The surface of the target that this binder covers is a mixed one, in which exposed aromatic and aliphatic side chains lie beside patches of acidic ones. The target is a lactoylglutathione lyase family protein from Methanomicrobiales, and the sequence used may be one domain of it. The binder is a minibinder of 94 residues, largely helical. Both the complex structures and the verdicts on binding came from computation, and nothing reported here was measured in a laboratory.

Target sequence: MIPDCRLTAFVLFVSNIERSKRFYQNLLGLEIEMDLGVNVGFRNGLALWQKDFALNVIHGKQTPPVKGNDIEIYFETGSIEDAWETVCSQGVEVVHELREQPWGQRVFRVYDPDRFIVEFGEPMPAVILRMHREGMTEEEIAKKTTMPAEIMHQILVA
Starting design: GRRRRLKKYKELALEFLRRFRERFPDSPYFSFKIEELEGMEVGDADEFERRFLRFLYNLYLKLYRALDRLQGDPEAAEEMMEIRRDFAEKMRRA

The two are predicted to dock like this:
Amino acid sequence: MIPDCRLTAFVLFVSNIERSKRFYQNLLGLEIEMDLGVNVGFRNGLALWQKDFALNVIHGKQTPPVKGNDIEIYFETGSIEDAWETVCSQGVEVVHELREQPWGQRVFRVYDPDRFIVEFGEPMPAVILRMHREGMTEEEIAKKTTMPAEIMHQILVA
Amino acid sequence: GRRRRLKKYKELALEFLRRFRERFPDSPYFSFKIEELEGMEVGDADEFERRFLRFLYNLYLKLYRALDRLQGDPEAAEEMMEIRRDFAEKMRRA
Repeated sequence: MIPDCRLTAFVLFVSNIERSKRFYQNLLGLEIEMDLGVNVGFRNGLALWQKDFALNVIHGKQTPPVKGNDIEIYFETGSIEDAWETVCSQGVEVVHELREQPWGQRVFRVYDPDRFIVEFGEPMPAVILRMHREGMTEEEIAKKTTMPAEIMHQILVA
Repeated sequence: GRRRRLKKYKELALEFLRRFRERFPDSPYFSFKIEELEGMEVGDADEFERRFLRFLYNLYLKLYRALDRLQGDPEAAEEMMEIRRDFAEKMRRA
């Protein structure tokens, strides 16, 4: 069992992001929190991601399976290594293995039994604490994560 | 002194948020955060500092999720990273 997982987002991969945006705003009254162009997040945690961009990010140059790949749900866990080991030991179908983002966060993605994508990612406070335990200086951590030293100090001294 | 530095931090954070509002004008989040920060008066220095650092912490957590969502647009993602690096440097120098 993967401990300390928190559901953070539901993401629909959509063919026409402006059309989908209008559907959720007009029919359901959902309020946009962030419109980033290729990705739109609503205040309630629902997000829309332009499908061809999402699949390129998730699968890279691999050809995705014909079925599935229409949504992802995103969980944060402070126990990402334990989560990855659990997934591997139970033979869960992996979309991509544990990999590090440019800002230091590690993520991996799997398929559920219906081929919905489930993403697990590190919360950034856990990334900061990990880098510190691994011997990185505060300056090195700040440069890698782009986190201001004032915030990082709050995390490290807590 | 300390009060002057905290006022500078507030000014830098407002500049930071305004750059995001300009870049993502259809994202009401940044306007809400600007209004919230504008309403924080640097009165008691201890109280302001605690409030400001909590505000900035929650803002940064949200911005990391925004970076994740921008991976499909690498130019926009790099622009957000550059804005963040500039802000972190200005805070360090203040």

Three parts of the binder met this surface in the starting model. The loop before helix 2, with the first turn of that helix, lay along the target's strand residues E33, M34 and D35 and the neighboring L36. Helix 3 ran across the middle, where its L53, L56, Y57, Y60, Y64 and L67 covered a largely hydrophobic stretch of the target that included W103, M124, P125, M147, P148, I151 and Q154. Helix 4 lay along the target's T146, P148 and E150. Each mutant below was built on the best design so far and compared with it.

The first mutant combined D26R, in the loop before helix 2, with R84M, in helix 4. D26 had packed against the target's D35, an unfavorable pairing of two negative charges, while R84 had hydrogen-bonded to the target's T146. The double mutant is expected to be a stronger binder than the starting design, and both changes were carried forward. R26 formed salt bridges with the target's E18 and D35, though it also lay near the like-charged K21, and M84 made only slight contact with T146. The reversal of charge beside D35 probably helped, but the two changes were not separated.

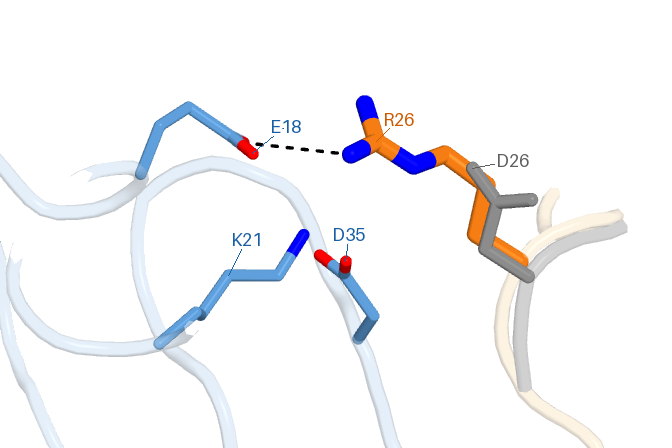
D26R, with the old side chain in gray, the new one in orange and the target's E18, K21 and D35 in blue. In every panel, a dashed line is a polar contact in that particular model; only those that persist from model to model count as bonds in the text.

The second mutant carried R69G, near the end of helix 3, and A88E, in helix 4. R69 had formed a salt bridge with the target's E72 and packed on its N39; A88 had rested against the target's P148. The pair is predicted to improve binding, so both changes joined the best design so far. G69 made a hydrogen bond from its own backbone to the target's W49, and E88 packed on A142 and T146 of the target. The new backbone bond may have repaid the lost salt bridge, although the share of each change is unknown.

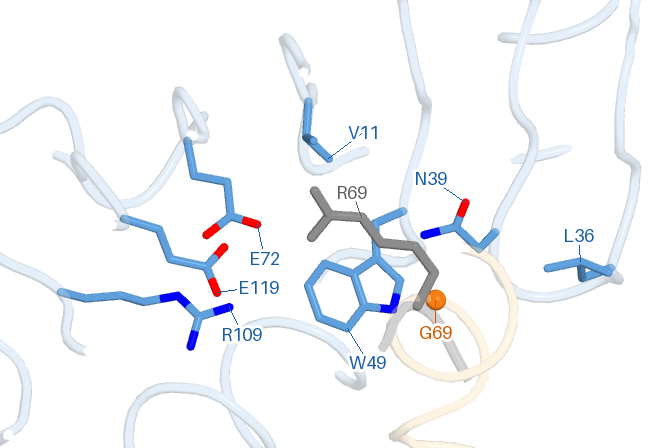
R69G, near the target's N39, W49 and E72.

Next came L53M, in helix 3, together with E88L, in helix 4. L53 had packed on the target's E150 and Q154, and E88 on its A142 and T146. This mutant underperformed the best design so far in silico and was set aside. M53 kept both of its predecessor's contacts, and L88 kept those of E88 while adding the target's P148. The contacts therefore do not explain the loss, nor do they show which change caused it.

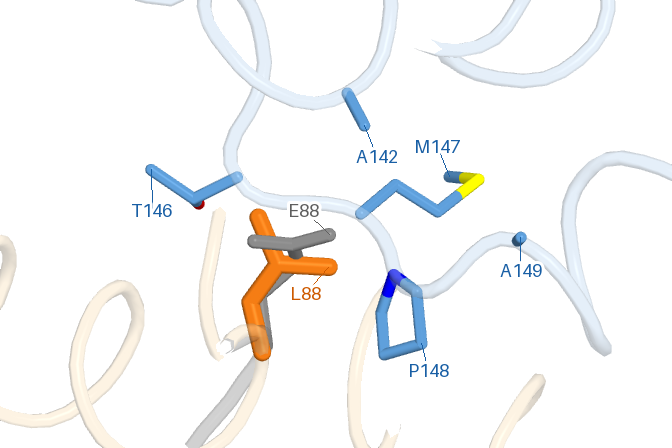
E88L, near the target's A142, T146 and P148.

R54E reversed a charge in helix 3 at a position where the arginine had made no steady contact with the target. The mutant is expected to bind about as well as the best design so far, which was left as it was. E54 made no steady contact either, and a side chain that does not reach the target would be expected to matter little.

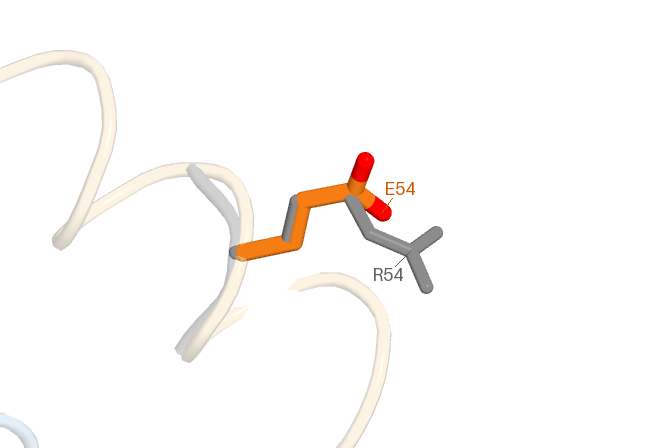
R54E, with no target residue close enough to be drawn.

Y60D, in the middle of helix 3, was made alone. Y60 had packed on the target's M147, P148 and I151. The change is predicted to impair binding, and the tyrosine was kept. D60 touched only I151 of the three. A small, charged side chain is probably a poor substitute for an aromatic ring against this hydrophobic patch.

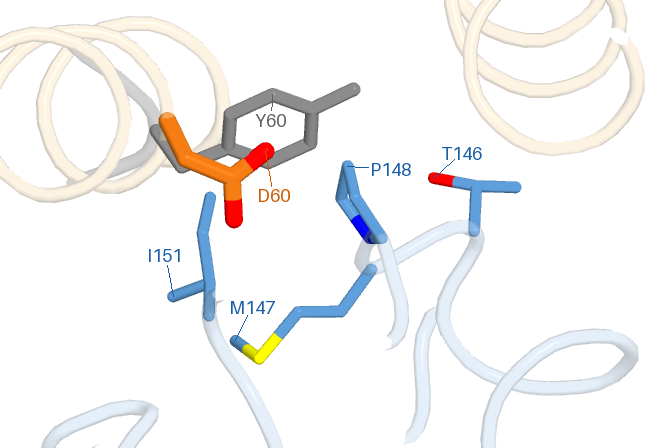
Y60D, near the target's M147, P148 and I151.

The following mutant paired P28K, at the start of helix 2, with L67I, in helix 3. P28 had packed on the target's I32 and E33, and L67 on its W103. In silico the mutant was level with the best design so far, and neither change was adopted. K28 made only slight contact with E33, while I67 still packed on W103. Isoleucine is about as large and as greasy as leucine, which may be why the swap was tolerated.

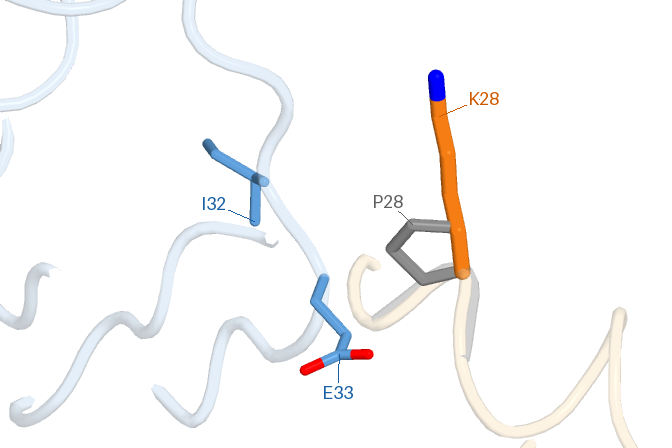
P28K, near the target's I32 and E33.

S27A, in the loop before helix 2, was then joined with F32E, within that helix. The side chain of S27 had hydrogen-bonded to the backbone of the target's D35 and packed on its M34; F32 had made only slight contact with the target's R43. No clear difference in binding was predicted, and the best design so far stood. A27 packed on M34 and D35 without the hydrogen bond, whereas E32 formed a salt bridge with R43. The bond lost and the bridge gained may have offset each other.

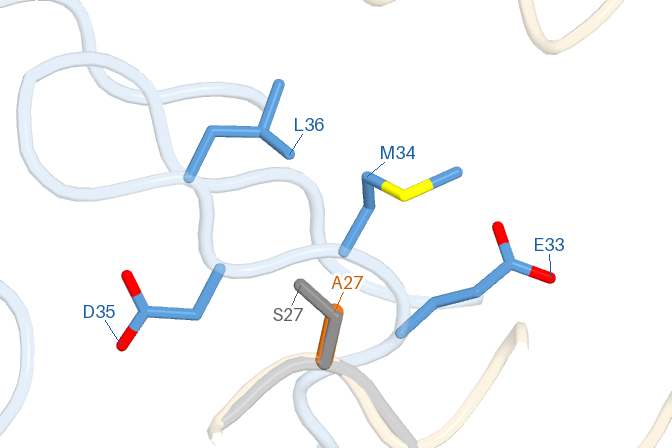
S27A, near the target's E33, M34, D35 and L36.

Another double mutant held K62Y, in helix 3, and G72M, in the loop that follows it. K62 had formed a salt bridge with the target's E33 and packed on its M34, and G72 had made slight contact with the target's F53 and V57. The mutant is expected to be a weaker binder than the best design so far, and both original residues stayed. Y62 held on to E33 through a hydrogen bond and still packed on M34. M72 packed on five target residues, V38, N39, W49, F53 and A54, but the backbone bond from the binder's G69 to the target's W49 disappeared. The larger side chain at position 72 may have disturbed its surroundings, though the blame cannot be assigned to one change.

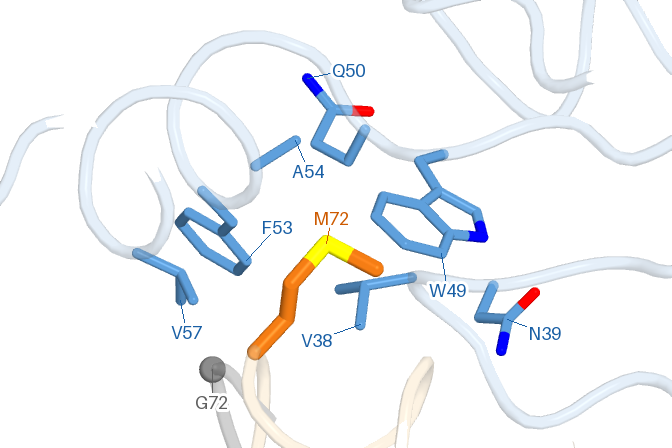
G72M, near the target's V38, N39, W49, F53 and A54.

A77F was a single change in helix 4, at a position where the alanine had made no steady contact with the target. The mutant outperformed the best design so far in silico, and F77 was carried forward. It packed on the target's P102 and W103, while the binder's M81 lost its contact with the target's T146. An aromatic ring probably suited this proline and tryptophan, which the small alanine had left untouched.

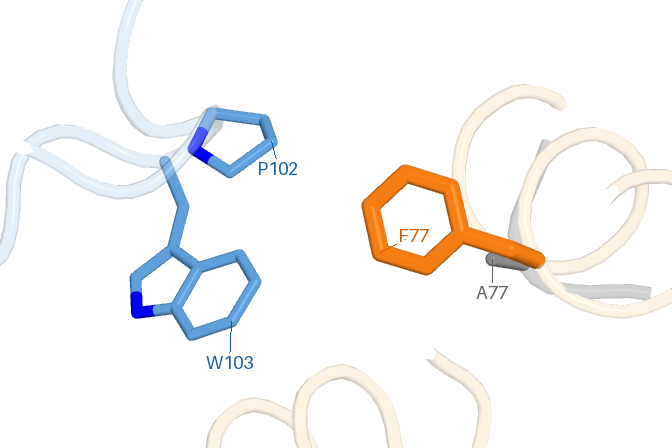
A77F, near the target's P102 and W103.

With F77 in place, Y60D was tried again, now beside L67F, also in helix 3. Y60 still packed on the target's M147, P148 and I151, and L67 on its W103. The double mutant is predicted to impair binding severely, and the best design so far was unchanged. D60 again kept only I151, and F67 still packed on W103. The loss of the tyrosine's hydrophobic contacts probably accounted for part of the damage, but what F67 added cannot be read from the contacts.

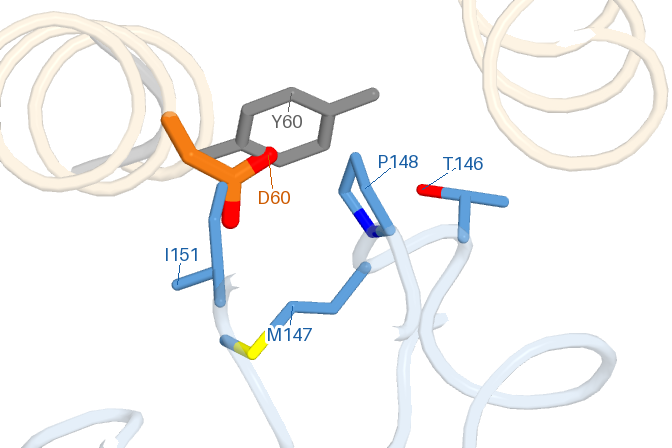
Y60D in the mutant that also carried L67F, near the target's M147, P148 and I151.

Y64G and R65L changed two neighbors in helix 3. Y64 had packed on the target's W103, M124 and M147, and its side chain had hydrogen-bonded to the backbone of T145; R65 had packed on the target's Y74. The mutant is expected to be a much weaker binder, and neither change was kept. G64 made only slight contact with W103, while L65 packed on the target's T8 as well as Y74. Since the contacts at position 65 were not lost, the missing tyrosine is the likelier cause, although the changes were not tested apart.

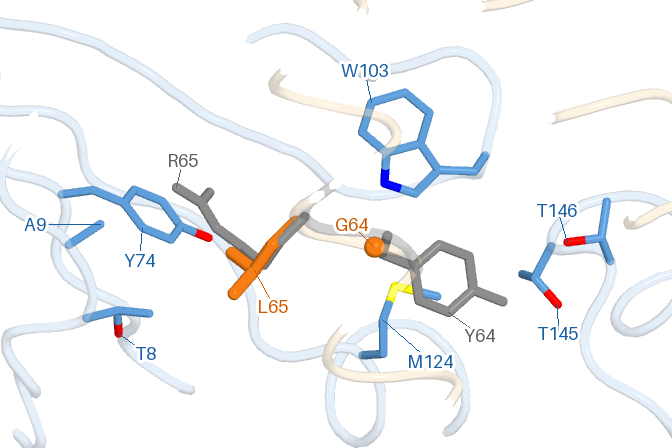
Y64G and R65L, near the target's T8, Y74, W103, M124 and T145.

The next mutant brought together L56M, in helix 3, and D73N, in the loop after it. L56 had packed on the target's I151, and D73 had made slight contact with its V38. Predicted binding was about the same, so the best design so far was retained. M56 still packed on I151, and N73 made slight contact with the target's F53. Methionine, flexible and hydrophobic like leucine, probably filled much the same role.

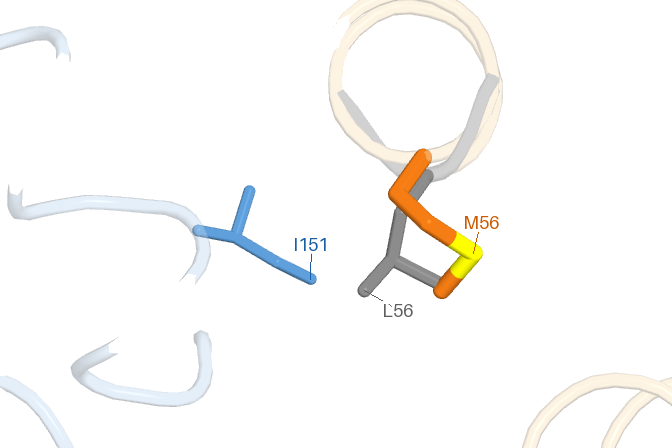
L56M, near the target's I151.

Y60F and L61K, side by side in helix 3, followed. Y60 had packed on the target's M147, P148 and I151, and L61 had made slight contact with its M124. The mutant underperformed the best design so far in silico and was not adopted. F60 kept P148 and I151 but lost M147, and K61 came near the target's R6, which is also positively charged. That repulsion may have contributed, but the two changes were not separated.

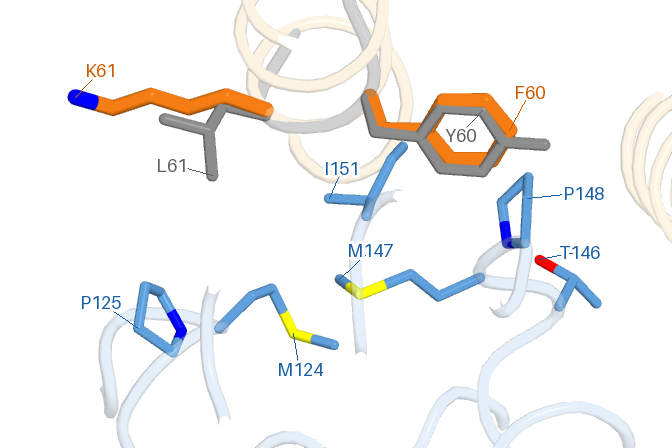
Y60F and L61K, near the target's M124, M147, P148 and I151.

Y57W, in helix 3, was tested alone. Y57 had packed on the target's P125, I151 and I155. The tryptophan is expected to make a weaker binder, and the tyrosine remained. W57 kept all three contacts and added the target's M124, I128 and M147. Contact alone does not explain this result; the larger side chain may have fitted less comfortably.

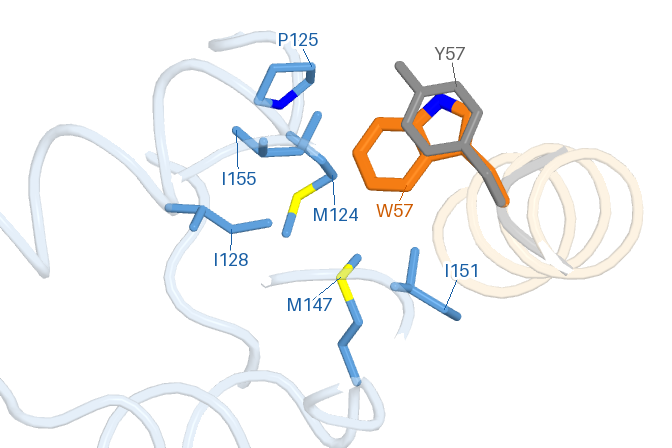
Y57W, near the target's M124, P125, I128, M147, I151 and I155.

R26I and S27N then altered the loop before helix 2. R26 had formed salt bridges with the target's E18 and D35, and the side chain of S27 had hydrogen-bonded to the backbone of D35 while packing on M34. The mutant was predicted to bind about as well as the best design so far, which stayed in place. I26 packed on D35 without any salt bridge, and N27 kept the hydrogen bond and packed on both M34 and D35. The salt bridges thus seemed not to be essential, at least with asparagine alongside.

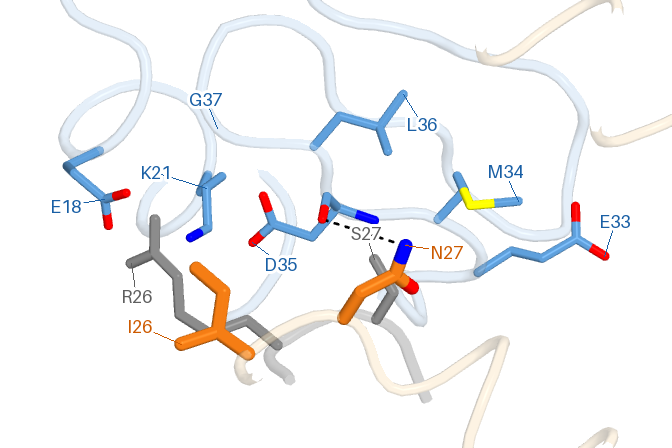
R26I and S27N, near the target's E18, K21, M34 and D35.

Y64K, in helix 3, was joined with G72Y, in the following loop. Y64 had packed on the target's W103, M124 and M147 and bonded through its side chain to the backbone of T145, while G72 had made slight contact with F53 and V57 of the target. The pair is predicted to impair binding by a wide margin, and both original residues were kept. K64 still packed on W103 and M124 but lost M147 and the bond to T145; Y72 packed on F53. A lysine cannot supply the aromatic ring of tyrosine, which probably mattered here, though Y72 may have played a part.

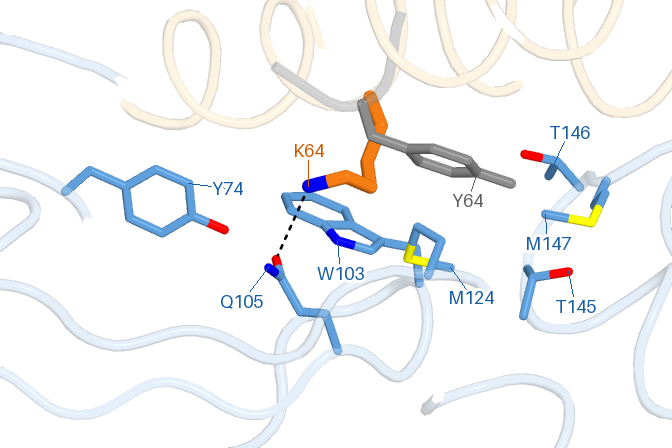
Y64K, near the target's W103, M124, T145 and M147.

The last mutant combined K62I, in helix 3, with E88F, in helix 4. K62 had held its salt bridge with the target's E33 and packed on M34, and E88 had packed on the target's A142 and T146. It is expected to be a far weaker binder than the best design so far, which therefore stood as the final design. I62 made only slight contact with M34, and F88 packed on A142, M147 and P148. An uncharged isoleucine cannot pair with E33, a likely part of the loss, but the effect of F88 was not isolated.

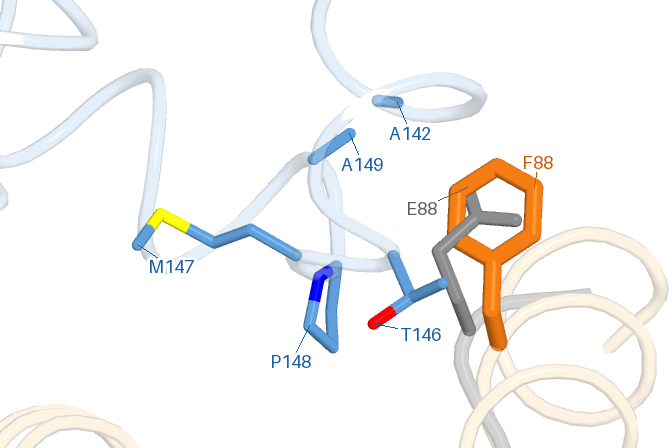
E88F, near the target's A142, T146, M147 and P148.

The overall best design carried five changes from the start: D26R, R69G, A77F, R84M and A88E. It is predicted to be a far stronger binder than the starting design, and its interface was modelled with confidence.

Final design: GRRRRLKKYKELALEFLRRFRERFPRSPYFSFKIEELEGMEVGDADEFERRFLRFLYNLYLKLYRALDGLQGDPEAFEEMMEIMRDFEEKMRRA

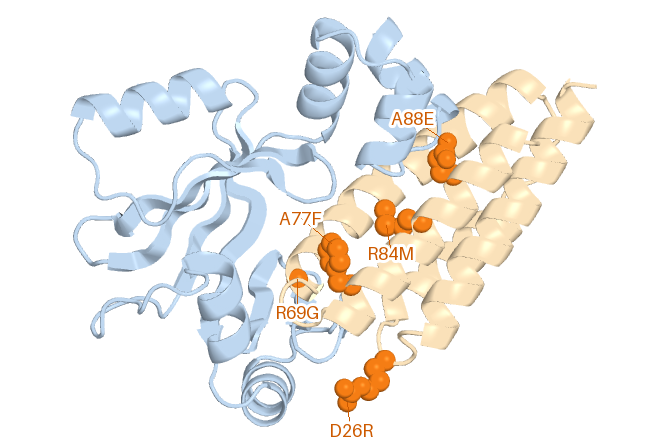
The whole final complex, with the target in pale blue, the binder in pale orange and the side chains that differ from the start as orange spheres.

Taken together, the predictions favored a binder whose helix 3 set tyrosines against the target's hydrophobic stretch. Position 60 needed its tyrosine: aspartate alone weakened predicted binding, and phenylalanine did no better in company with L61K. At position 57 even tryptophan, another aromatic, was worse. At position 64 both glycine and lysine came with large predicted losses, each alongside a second change. Beside the target's W103, leucine or isoleucine served at position 67, phenylalanine there was suspect, and a phenylalanine at position 77 was a clear predicted gain.

Around the acidic patch, the predictions favored lysine at position 62, facing the target's E33, since both mutants that replaced it were weaker, though each carried another change. At position 26, near D35, the aspartate was best avoided; arginine and isoleucine appeared comparable. Glycine seemed suited to position 69, where its backbone reached W49, and to position 72, where both larger residues appeared in weaker mutants. Glutamate at position 88 was favored over leucine and phenylalanine, again only in paired tests. Positions 27, 28, 54 and 56 tolerated the substitutions tried. The main things to avoid were charge or lost bulk in place of the central tyrosines, like charges facing each other, and the assumption that more contacts meant stronger predicted binding.